# Antibody variants against a MafI family immunity protein

Target, a MafI family immunity protein from Bacteroidota (residues unprefixed): MKTLVNALLRLIEIAKILGLDDRDLENAKEFLMHNEFGLCFDTIITQMYEYDIEIDNDFYESISKIGERMNLKQESYSFMKELIRDESNVPKPVKDELARIIAGLIE

Starting Fv (heavy chain H:, light chain L:, each numbered sequentially): VH: QVQLVQSGAEVKKPGASVKVSCKASGYTFTYHAMHWVRQAPGQGLEWMGYINPNNGDTNYHQNFKDRVTMTRDTSISTAYMELSRLRSDDTAVYYCARNLWGGKRFYNLDPWGQGTTVTVSS VL: DIVMSQSPSSLSASVGDRVTITCKSSQSYSVSLLLSKLVAWYQQKPGKSPKLLIYWASYRQSGVPDRFSGSGSGTDFTLTISSLQPEDFATYYCQQLALPLTFGQGTKLEIK

In silico complex, binder last:
């Protein structure tokens, strides 16, 4: 649980860099503070979808792995594929941080 | 290839205005914020602000907000920076520079335009 | 505004030397590991526009030789050139990435 809490806190920072509004970030953080980990994750990804925040395939694969580690059904995050664009518009530091989050999760 | 081409050098008198253009090519103009940075002779770099070309929203450094206007024309992929009430200490090279990451709060500047020299003298 | 203080302001060095330039911010952008690394480095040759070398403290921009490296977090950042080449004589600027953007005053690197 501490590892998952830290991973979701870092995901909130990534979402800020990718352009998610501060209001949505605070909502996600509030869910996290109340141990609503699924709602935290869902808030981030649904608001990225609502604002059409572009991602690439490597980003989606990382999000997918986080969802799998949280035992979420693929259907709860697969809509994120619609944000994938051909050009790489995700900074390499963001992708490297996602990889570190995944490596830090047990199992 | 991504390229930013700026308008030519300007000589102005104190109190006048200058409008510098920056024509972009090689990328989707509306995806990337355009920054303006100036450099006085022999001095360092001074950030002036940026414009979001998609909606025209601007963010100006406090030191320039009363004198600078940044605009764009998306039909010709061109950004503009206008500085009014010029003083001798506004003599500088003015650069446009693209925000490398479209739509991101990650403000790396690449590429830069070739620069436009503005000289303010009486 | 966050003030970025570069050191040294000028430096003379020979081809093949290892050179280190430092940059200190007046305050950290964030206490988090991710946001505490929002610093970039630029190279500017006389009469030319700046060129991005390093972003997020340590990531090299495409086309930048691997002799250029960056490190640091929080308030203390460094740019290192591991084996100086003739084309590396230029002025170097650090930049912090919080709005309003601010640059260090520059470090002029000269041959000799």
């Amino acid at each position: 649980m501490k590892t998952l809490v830290n991973a979701l806190l870092r995901l909130i920072e990534i979402a800020k860099i990718l352009g998610l509004d501060d209001r949505d970030l605070e909502n996600a953080k509030e869910f996290l503070m109340h141990n609503e980990f699924g709602l935290c994750f869902d808030t981030i990804i649904t608001q990225m979808y609502e604002y059409d925040i572009e991602i690439d395939n490597d980003f989606y694969e990382s999000i997918s792995k986080i969802g799998e580690r949280m035992n979420l059904k693929q259907e709860s995050y697969s809509f994120m594929k619609e944000l994938i664009r051909d050009e790489s518009n995700v900074p390499k530091p963001v992708k490297d941080e996602l990889a570190r989050i995944i490596a830090g999760l047990i199992e | 290839q991504v390229q930013l081409v700026q308008s030519g050098a300007e000589v102005k008198k104190p109190g006048a205005s200058v409008k510098v253009s920056c024509k972009a090519s090689g990328y989707t103009f509306t995806y990337h914020a355009m920054h303006w940075v100036r450099q006085a002779p022999g001095q360092g770099l001074e950030w002036m602000g940026y414009i979001n070309p998609n909606n025209g929203d601007t963010n100006y450094h406090q030191n320039f907000k009363d004198r600078v206007t940044m605009t764009r024309d998306t039909s010709i992929s061109t950004a503009y920076m206008e500085l009014s009430r010029l003083r001798s200490d506004d003599t500088a090279v003015y650069y446009c520079a693209r925000n490398l990451w479209g739509g991101k709060r990650f403000y790396n500047l690449d590429p830069w335009g070739q620069g436009t020299t503005v000289t303010v003298s009486s | 505004d966050i003030v970025m203080s570069q050191s040294p302001s000028s430096l003379s060095a020979s081809v093949g030397d290892r050179v280190t330039i430092t940059c200190k911010s007046s305050q950290s952008y964030s206490v988090s590991l991710l946001l505490s690394k929002l610093v970039a480095w630029y190279q500017q040759k006389p009469g030319k526009s700046p060129k991005l070398l390093i972003y997020w403290a340590s990531y090299r921009q495409s086309g930048v030789p691997d002799r250029f490296s960056g490190s640091g977090s929080g308030t203390d950042f460094t740019l290192t050139i591991s084996s100086l080449q003739p084309e590396d004589f230029a002025t170097y600027y650090c930049q912090q990435l919080a709005l309003p953007l601010t640059f260090g005053q520059g470090t002029k690197l000269e041959i000799k």

All structures and binding outcomes here are computed predictions, not measurements.

## Variant 1

Suppose H:W101I and H:F106I are present. Does the antibody become a poorer binder?

Result: Yes, it is predicted to be poorer, so the starting design remains the current lead. In CDR-H3, H:Trp101 rests on Pro91, and H:Phe106 on Ile17 and Pro91. With two isoleucines, no reliable pose emerges. Rings may cover this nonpolar patch better, but neither edit can be blamed individually.

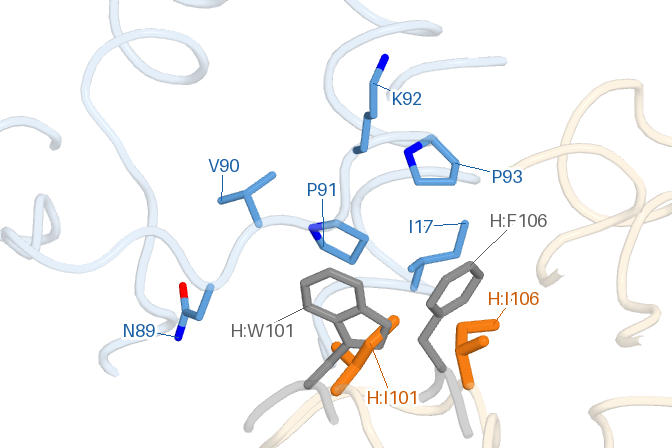
H:W101I and H:F106I near Ile17 and Pro91, with old side chains gray, new ones orange and target residues blue. Dashes in these pictures mark polar contacts in a single prediction; the text goes by what most predictions agree on, which may be fewer bonds.

## Variant 2

What consequence does L:W56L have for binding?

Result: Predicted binding becomes weaker. L:Trp56 in CDR-L2 lies against Ile17, Pro93 and Val94, whereas the leucine variant cannot be placed confidently. Leucine is also hydrophobic, so the broad ring probably matters.

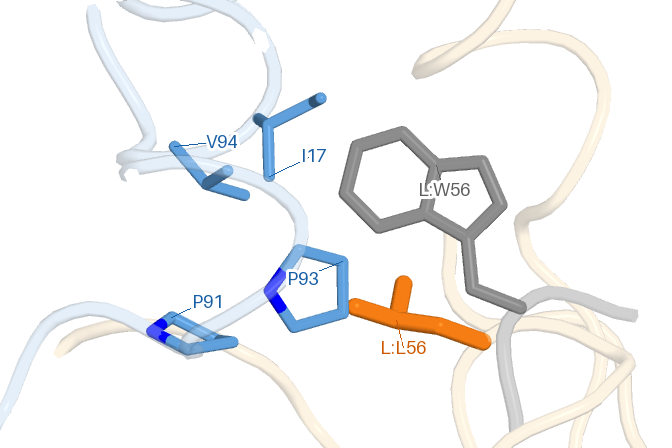
L:W56L beside Ile17, Pro93 and Val94.

## Variant 3

Before I order L:S32E, does it hurt binding?

Result: No, it is predicted to help, and this variant becomes the current lead. L:Ser32 in CDR-L1 hydrogen-bonds to Glu13, which glutamate only grazes. However, L:Leu33 now meets Arg10, and L:Leu34 gains a backbone hydrogen bond to Glu13. These neighboring gains may outweigh the lost bond.

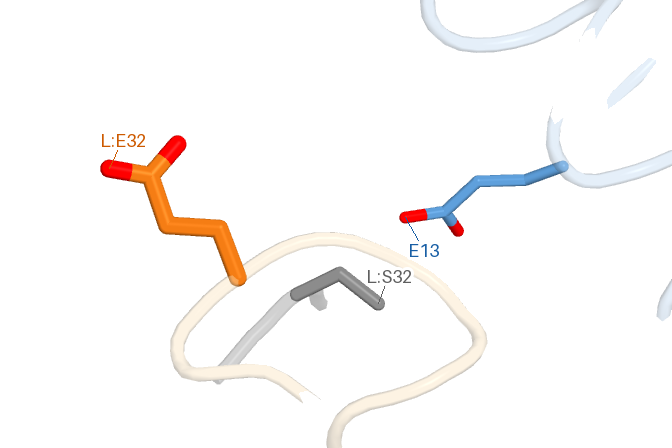
L:S32E beside Glu13.

## Variant 4

True or false: the H:W101S variant binds less tightly than the current lead.

Result: True, far less tightly in the prediction. Tryptophan leans on Pro91, while serine yields no dependable complex. Losing that packing is a possible cause.

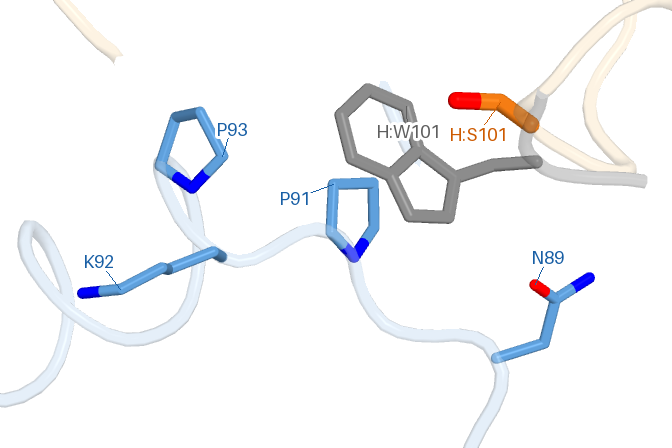
H:W101S overlaid on the earlier pose, near Asn89 and Pro91.

## Variant 5

Would H:A33D with L:L33P make the binder better?

Result: Probably, yes; modelled binding improves, and both edits join the current lead. Neither H:Ala33 nor H:Asp33 in CDR-H1 touches the target consistently. L:Leu33 contacts Arg10 and Glu13, whereas proline only brushes Glu13, and L:Glu32 now sits near the like-charged Glu13. These contacts do not explain the gain.

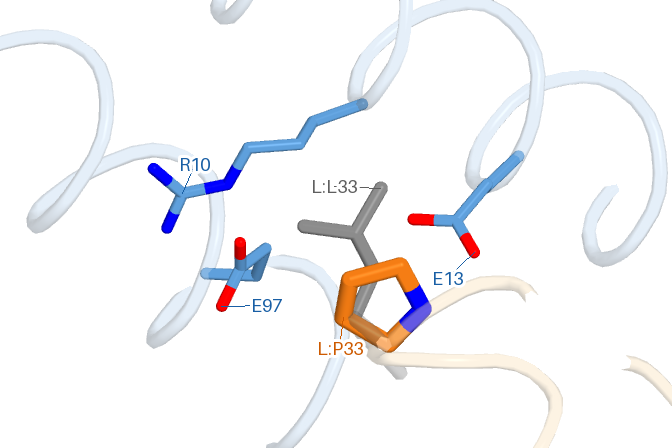
L:L33P near Arg10, Glu13 and Glu97.

## Variant 6

Is L:L34K something I'd regret ordering?

Result: Probably; predicted binding gets much worse. L:Leu34 in CDR-L1 nestles against Glu13, Ile17 and Glu97, with a backbone hydrogen bond to Glu13. Lysine leaves the pose uncertain. Despite the nearby acids, this spot seems to prefer a nonpolar side chain.

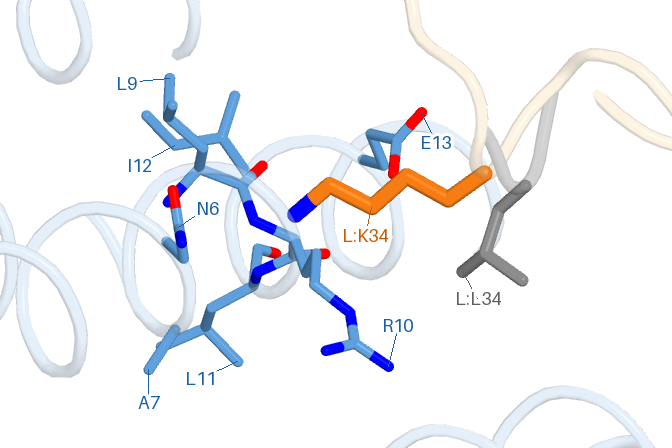
L:L34K overlaid on the earlier pose, near Arg10 and Glu13.

## Variant 7

Suppose L:Y59H is present. Is the binder poorer?

Result: Yes, it is expected to be much poorer. L:Tyr59 in CDR-L2 lies across Lys92, Pro93 and Asp96 and hydrogen-bonds to Asp96. Histidine gives no trustworthy pose, perhaps because it is too short to supply both the packing and the bond.

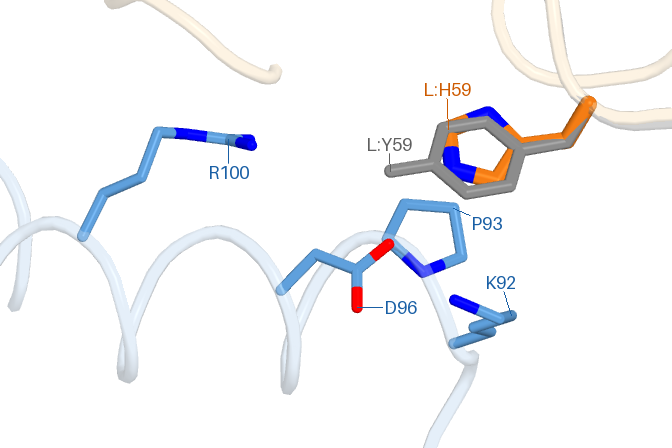
L:Y59H overlaid on the earlier pose, near Lys92, Pro93 and Asp96.

## Variant 8

What do H:W101D and H:K104V together do to binding?

Result: Predicted binding is essentially unchanged, and neither edit is kept. H:Asp101 retains tryptophan's contact with Pro91. H:Lys104 in CDR-H3 has no stable partner in the current lead, while valine reaches Ile17 and Pro91, and L:Leu34 adds Pro93 and Val94. Tryptophan is thus replaceable in this combination, although the new packing may mask a cost.

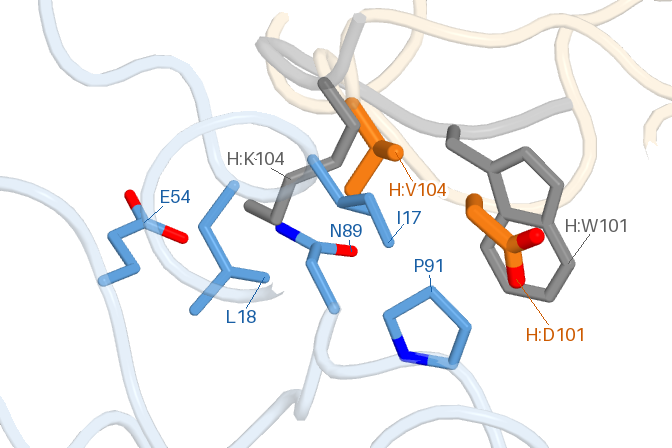
H:W101D and H:K104V near Ile17, Leu18 and Pro91.

## Variant 9

Before H:F106I and L:Y59W go on the order sheet, do they hurt binding?

Result: Yes, computed binding suffers. H:Ile106 keeps phenylalanine's Ile17 contact and adds Pro91. L:Trp59 covers the same residues as tyrosine but lacks its hydrogen bond to Asp96. That loss may outweigh new contacts from H:Lys104 and L:Trp56, though the two edits are not separated.

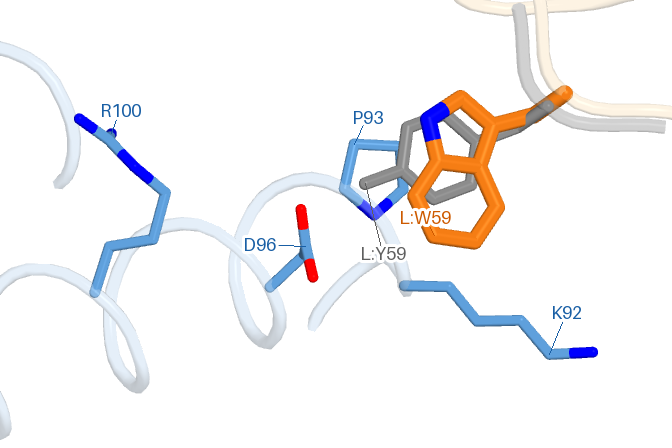
L:Y59W beside Lys92, Pro93 and Asp96.

## Variant 10

True or false: the variant with H:K104T and L:E32S binds less tightly than the current lead.

Result: True, it is predicted to bind less tightly. H:Thr104 touches Leu18, where lysine has no lasting contact. L:Ser32 replaces a like-charge pairing with a hydrogen bond to Glu13. Both changes look favorable locally, but L:Leu34 loses its backbone bond to Glu13, which may matter more.

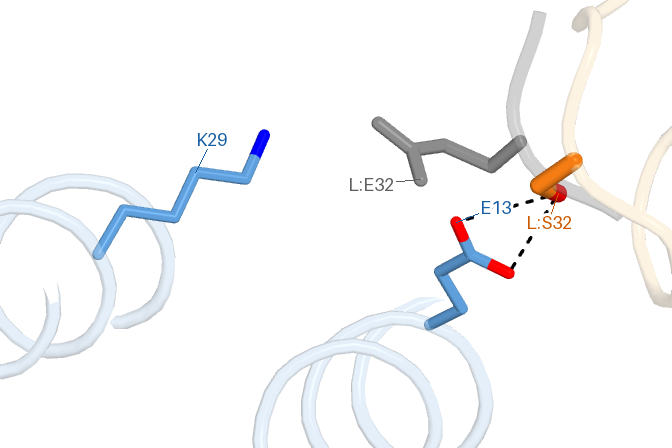
L:E32S near Glu13 and Lys29.

## Variant 11

Would H:R105I with L:W56K improve the binder?

Result: Probably not; it looks far worse in the prediction. H:Arg105 in CDR-H3 forms a salt bridge with Asp22 and a hydrogen bond to the Leu20 backbone, while L:Trp56 covers Ile17 and Pro93. The variant has no convincing pose. Isoleucine cannot make those polar links, and lysine brings charge to a nonpolar patch, so either could be responsible.

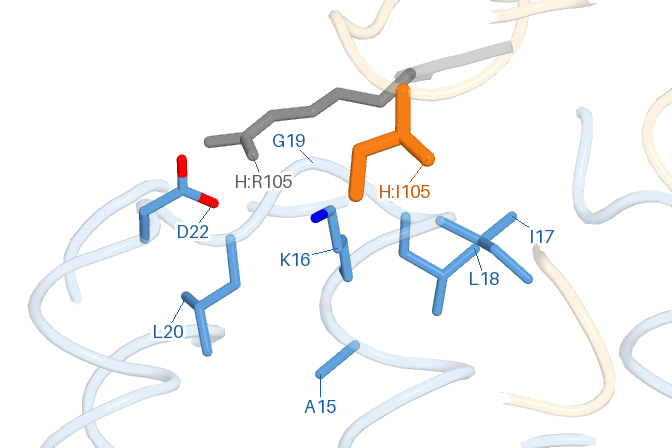
H:R105I overlaid on the earlier pose, near Lys16, Leu20 and Asp22.

## Variant 12

Would I regret ordering H:Y31S with H:G103S?

Result: No, predicted binding improves, and both edits enter the current lead. In CDR-H1, H:Tyr31 has no persistent contact, and serine just skims Asn89. In CDR-H3, H:Ser103 loses glycine's faint touch on Leu18. The benefit may be indirect: H:Lys104 now hydrogen-bonds to the Glu54 and Ser88 backbones and rests on Asn89, although L:Leu34 and L:Trp56 let go of Ile17.

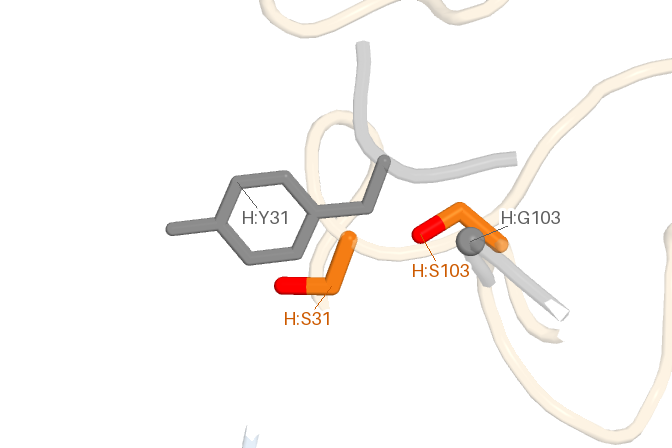
H:Y31S and H:G103S, with no target residue close enough to draw.

## Variant 13

Suppose H:G102A and L:Y59E are introduced. Does the binder become poorer?

Result: Yes, much poorer by prediction. H:Ala102 in CDR-H3 trades glycine's marginal contact with Asn89 for one with Glu54. L:Glu59 keeps Pro93 but loses tyrosine's hold on Lys92 and Asp96, and may repel the latter. H:Thr28 also loses its hydrogen bond to Glu87, and H:Lys104 releases Ser88 and Asn89. Either edit may contribute.

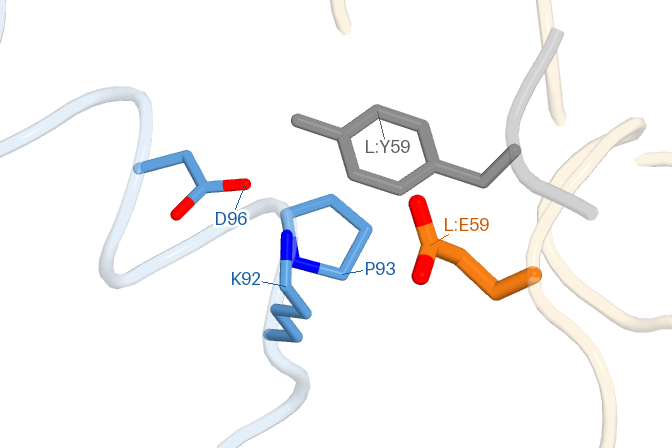
L:Y59E beside Lys92, Pro93 and Asp96.

## Variant 14

What consequence do H:K104V and L:E32S have together?

Result: Modelled binding becomes far weaker. H:Val104 touches Leu18 and Pro91 but cannot make lysine's bonds to Glu54 and Ser88. In the current lead, L:Glu32 forms salt bridges with Arg10 and Lys29, which serine exchanges for a hydrogen bond to Glu13. The L:Leu34 backbone bond disappears too, so both chains give up polar links.

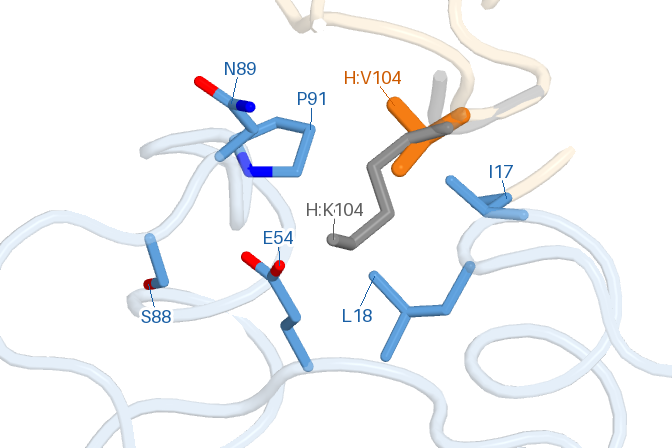
H:K104V among Leu18, Glu54, Ser88 and Pro91.

## Variant 15

Before I order H:K104V alone, does it hurt binding?

Result: Yes, predicted binding suffers greatly. Valine sits against Ile17, Leu18 and Pro91, but lysine's Asn89 contact and its bonds to the Glu54 and Ser88 backbones are gone. The contrast with variant 8, which also carries H:W101D, suggests that lysine matters most once it is positioned to make those bonds.

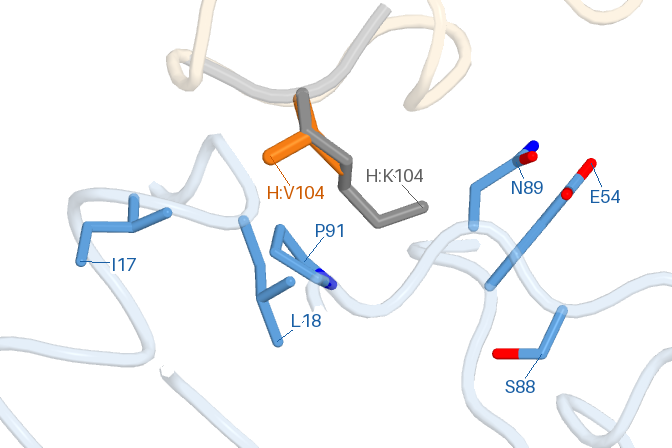
H:K104V near Ile17, Glu54, Ser88 and Asn89.

## Variant 16

True or false: L:Y55F loosens binding relative to the current lead.

Result: True, and the predicted loss is large. The framework residue L:Tyr55 presses against Pro93, and with phenylalanine the complex cannot be modelled reliably. Only a hydroxyl is removed, and the packing contact does not explain its importance.

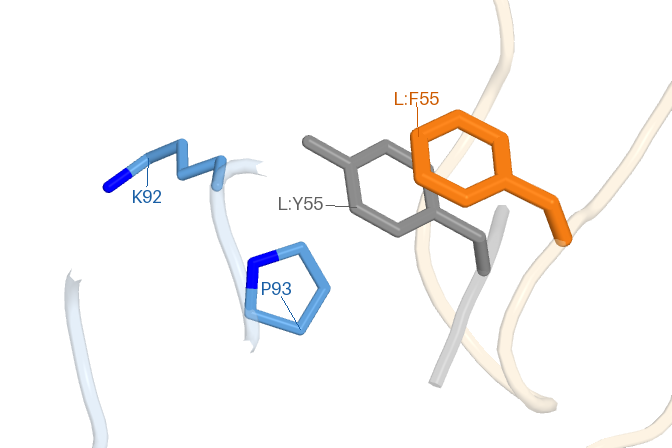
L:Y55F beside Lys92 and Pro93.

## Variant 17

Would H:W101D with L:E32S make the binder better?

Result: Probably not; computed binding looks far worse. H:Asp101 meets Pro91 as tryptophan does, but L:Ser32 bonds to Glu13 in place of glutamate's bridges to Arg10 and Lys29. H:Lys104 also loses Ser88 and Asn89. Extra packing by L:Leu34 and L:Trp56 apparently cannot compensate, though each edit's share is unknown.

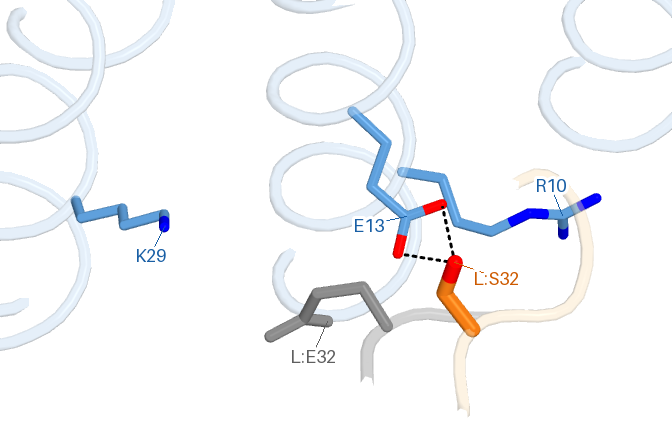
L:E32S near Arg10, Glu13 and Lys29.

## The overall best design

Variant 12 carries H:Y31S, H:A33D, H:G103S, L:S32E and L:L33P, and is predicted to bind far better than the start, with a confidently modelled interface.

Its sequence: VH: QVQLVQSGAEVKKPGASVKVSCKASGYTFTSHDMHWVRQAPGQGLEWMGYINPNNGDTNYHQNFKDRVTMTRDTSISTAYMELSRLRSDDTAVYYCARNLWGSKRFYNLDPWGQGTTVTVSS VL: DIVMSQSPSSLSASVGDRVTITCKSSQSYSVEPLLSKLVAWYQQKPGKSPKLLIYWASYRQSGVPDRFSGSGSGTDFTLTISSLQPEDFATYYCQQLALPLTFGQGTKLEIK

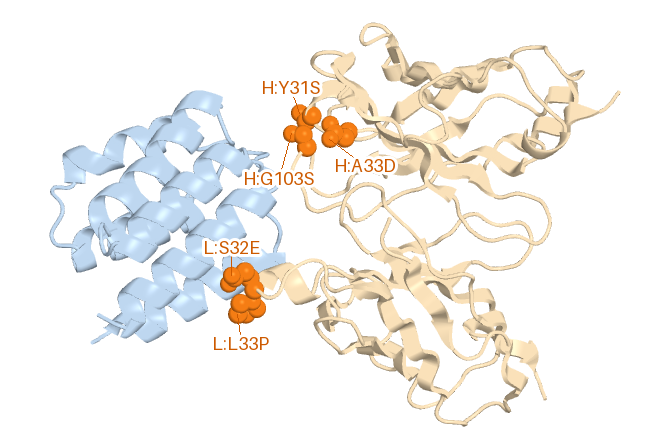
The whole final complex, with the target pale blue, the binder pale orange and side chains that differ from the start as orange spheres.

## What this target wants from a binder

The predictions favor aromatic packing around Pro93 from L:Tyr55, L:Trp56 and L:Tyr59, the last also hydrogen-bonding to Asp96. In CDR-L1, they favor acidic L:Glu32 within reach of Arg10 and Lys29, and nonpolar L:Leu34 with its backbone bonded to Glu13.

In CDR-H3, the preferred model has H:Lys104 donating hydrogen bonds to the target backbone, H:Arg105 pairing with Asp22, and H:Phe106 covering Ile17, Pro91 and Pro93. The latter two are tested only in paired edits, so their requirements are less certain. H:Trp101 on Pro91 is the safest choice, although aspartate is tolerated in one combination.

The predictions argue against replacing those light-chain aromatics, even with similar rings, and against lysine at L:34, serine at H:101 or L:32, and valine at H:104 once lysine is engaged there.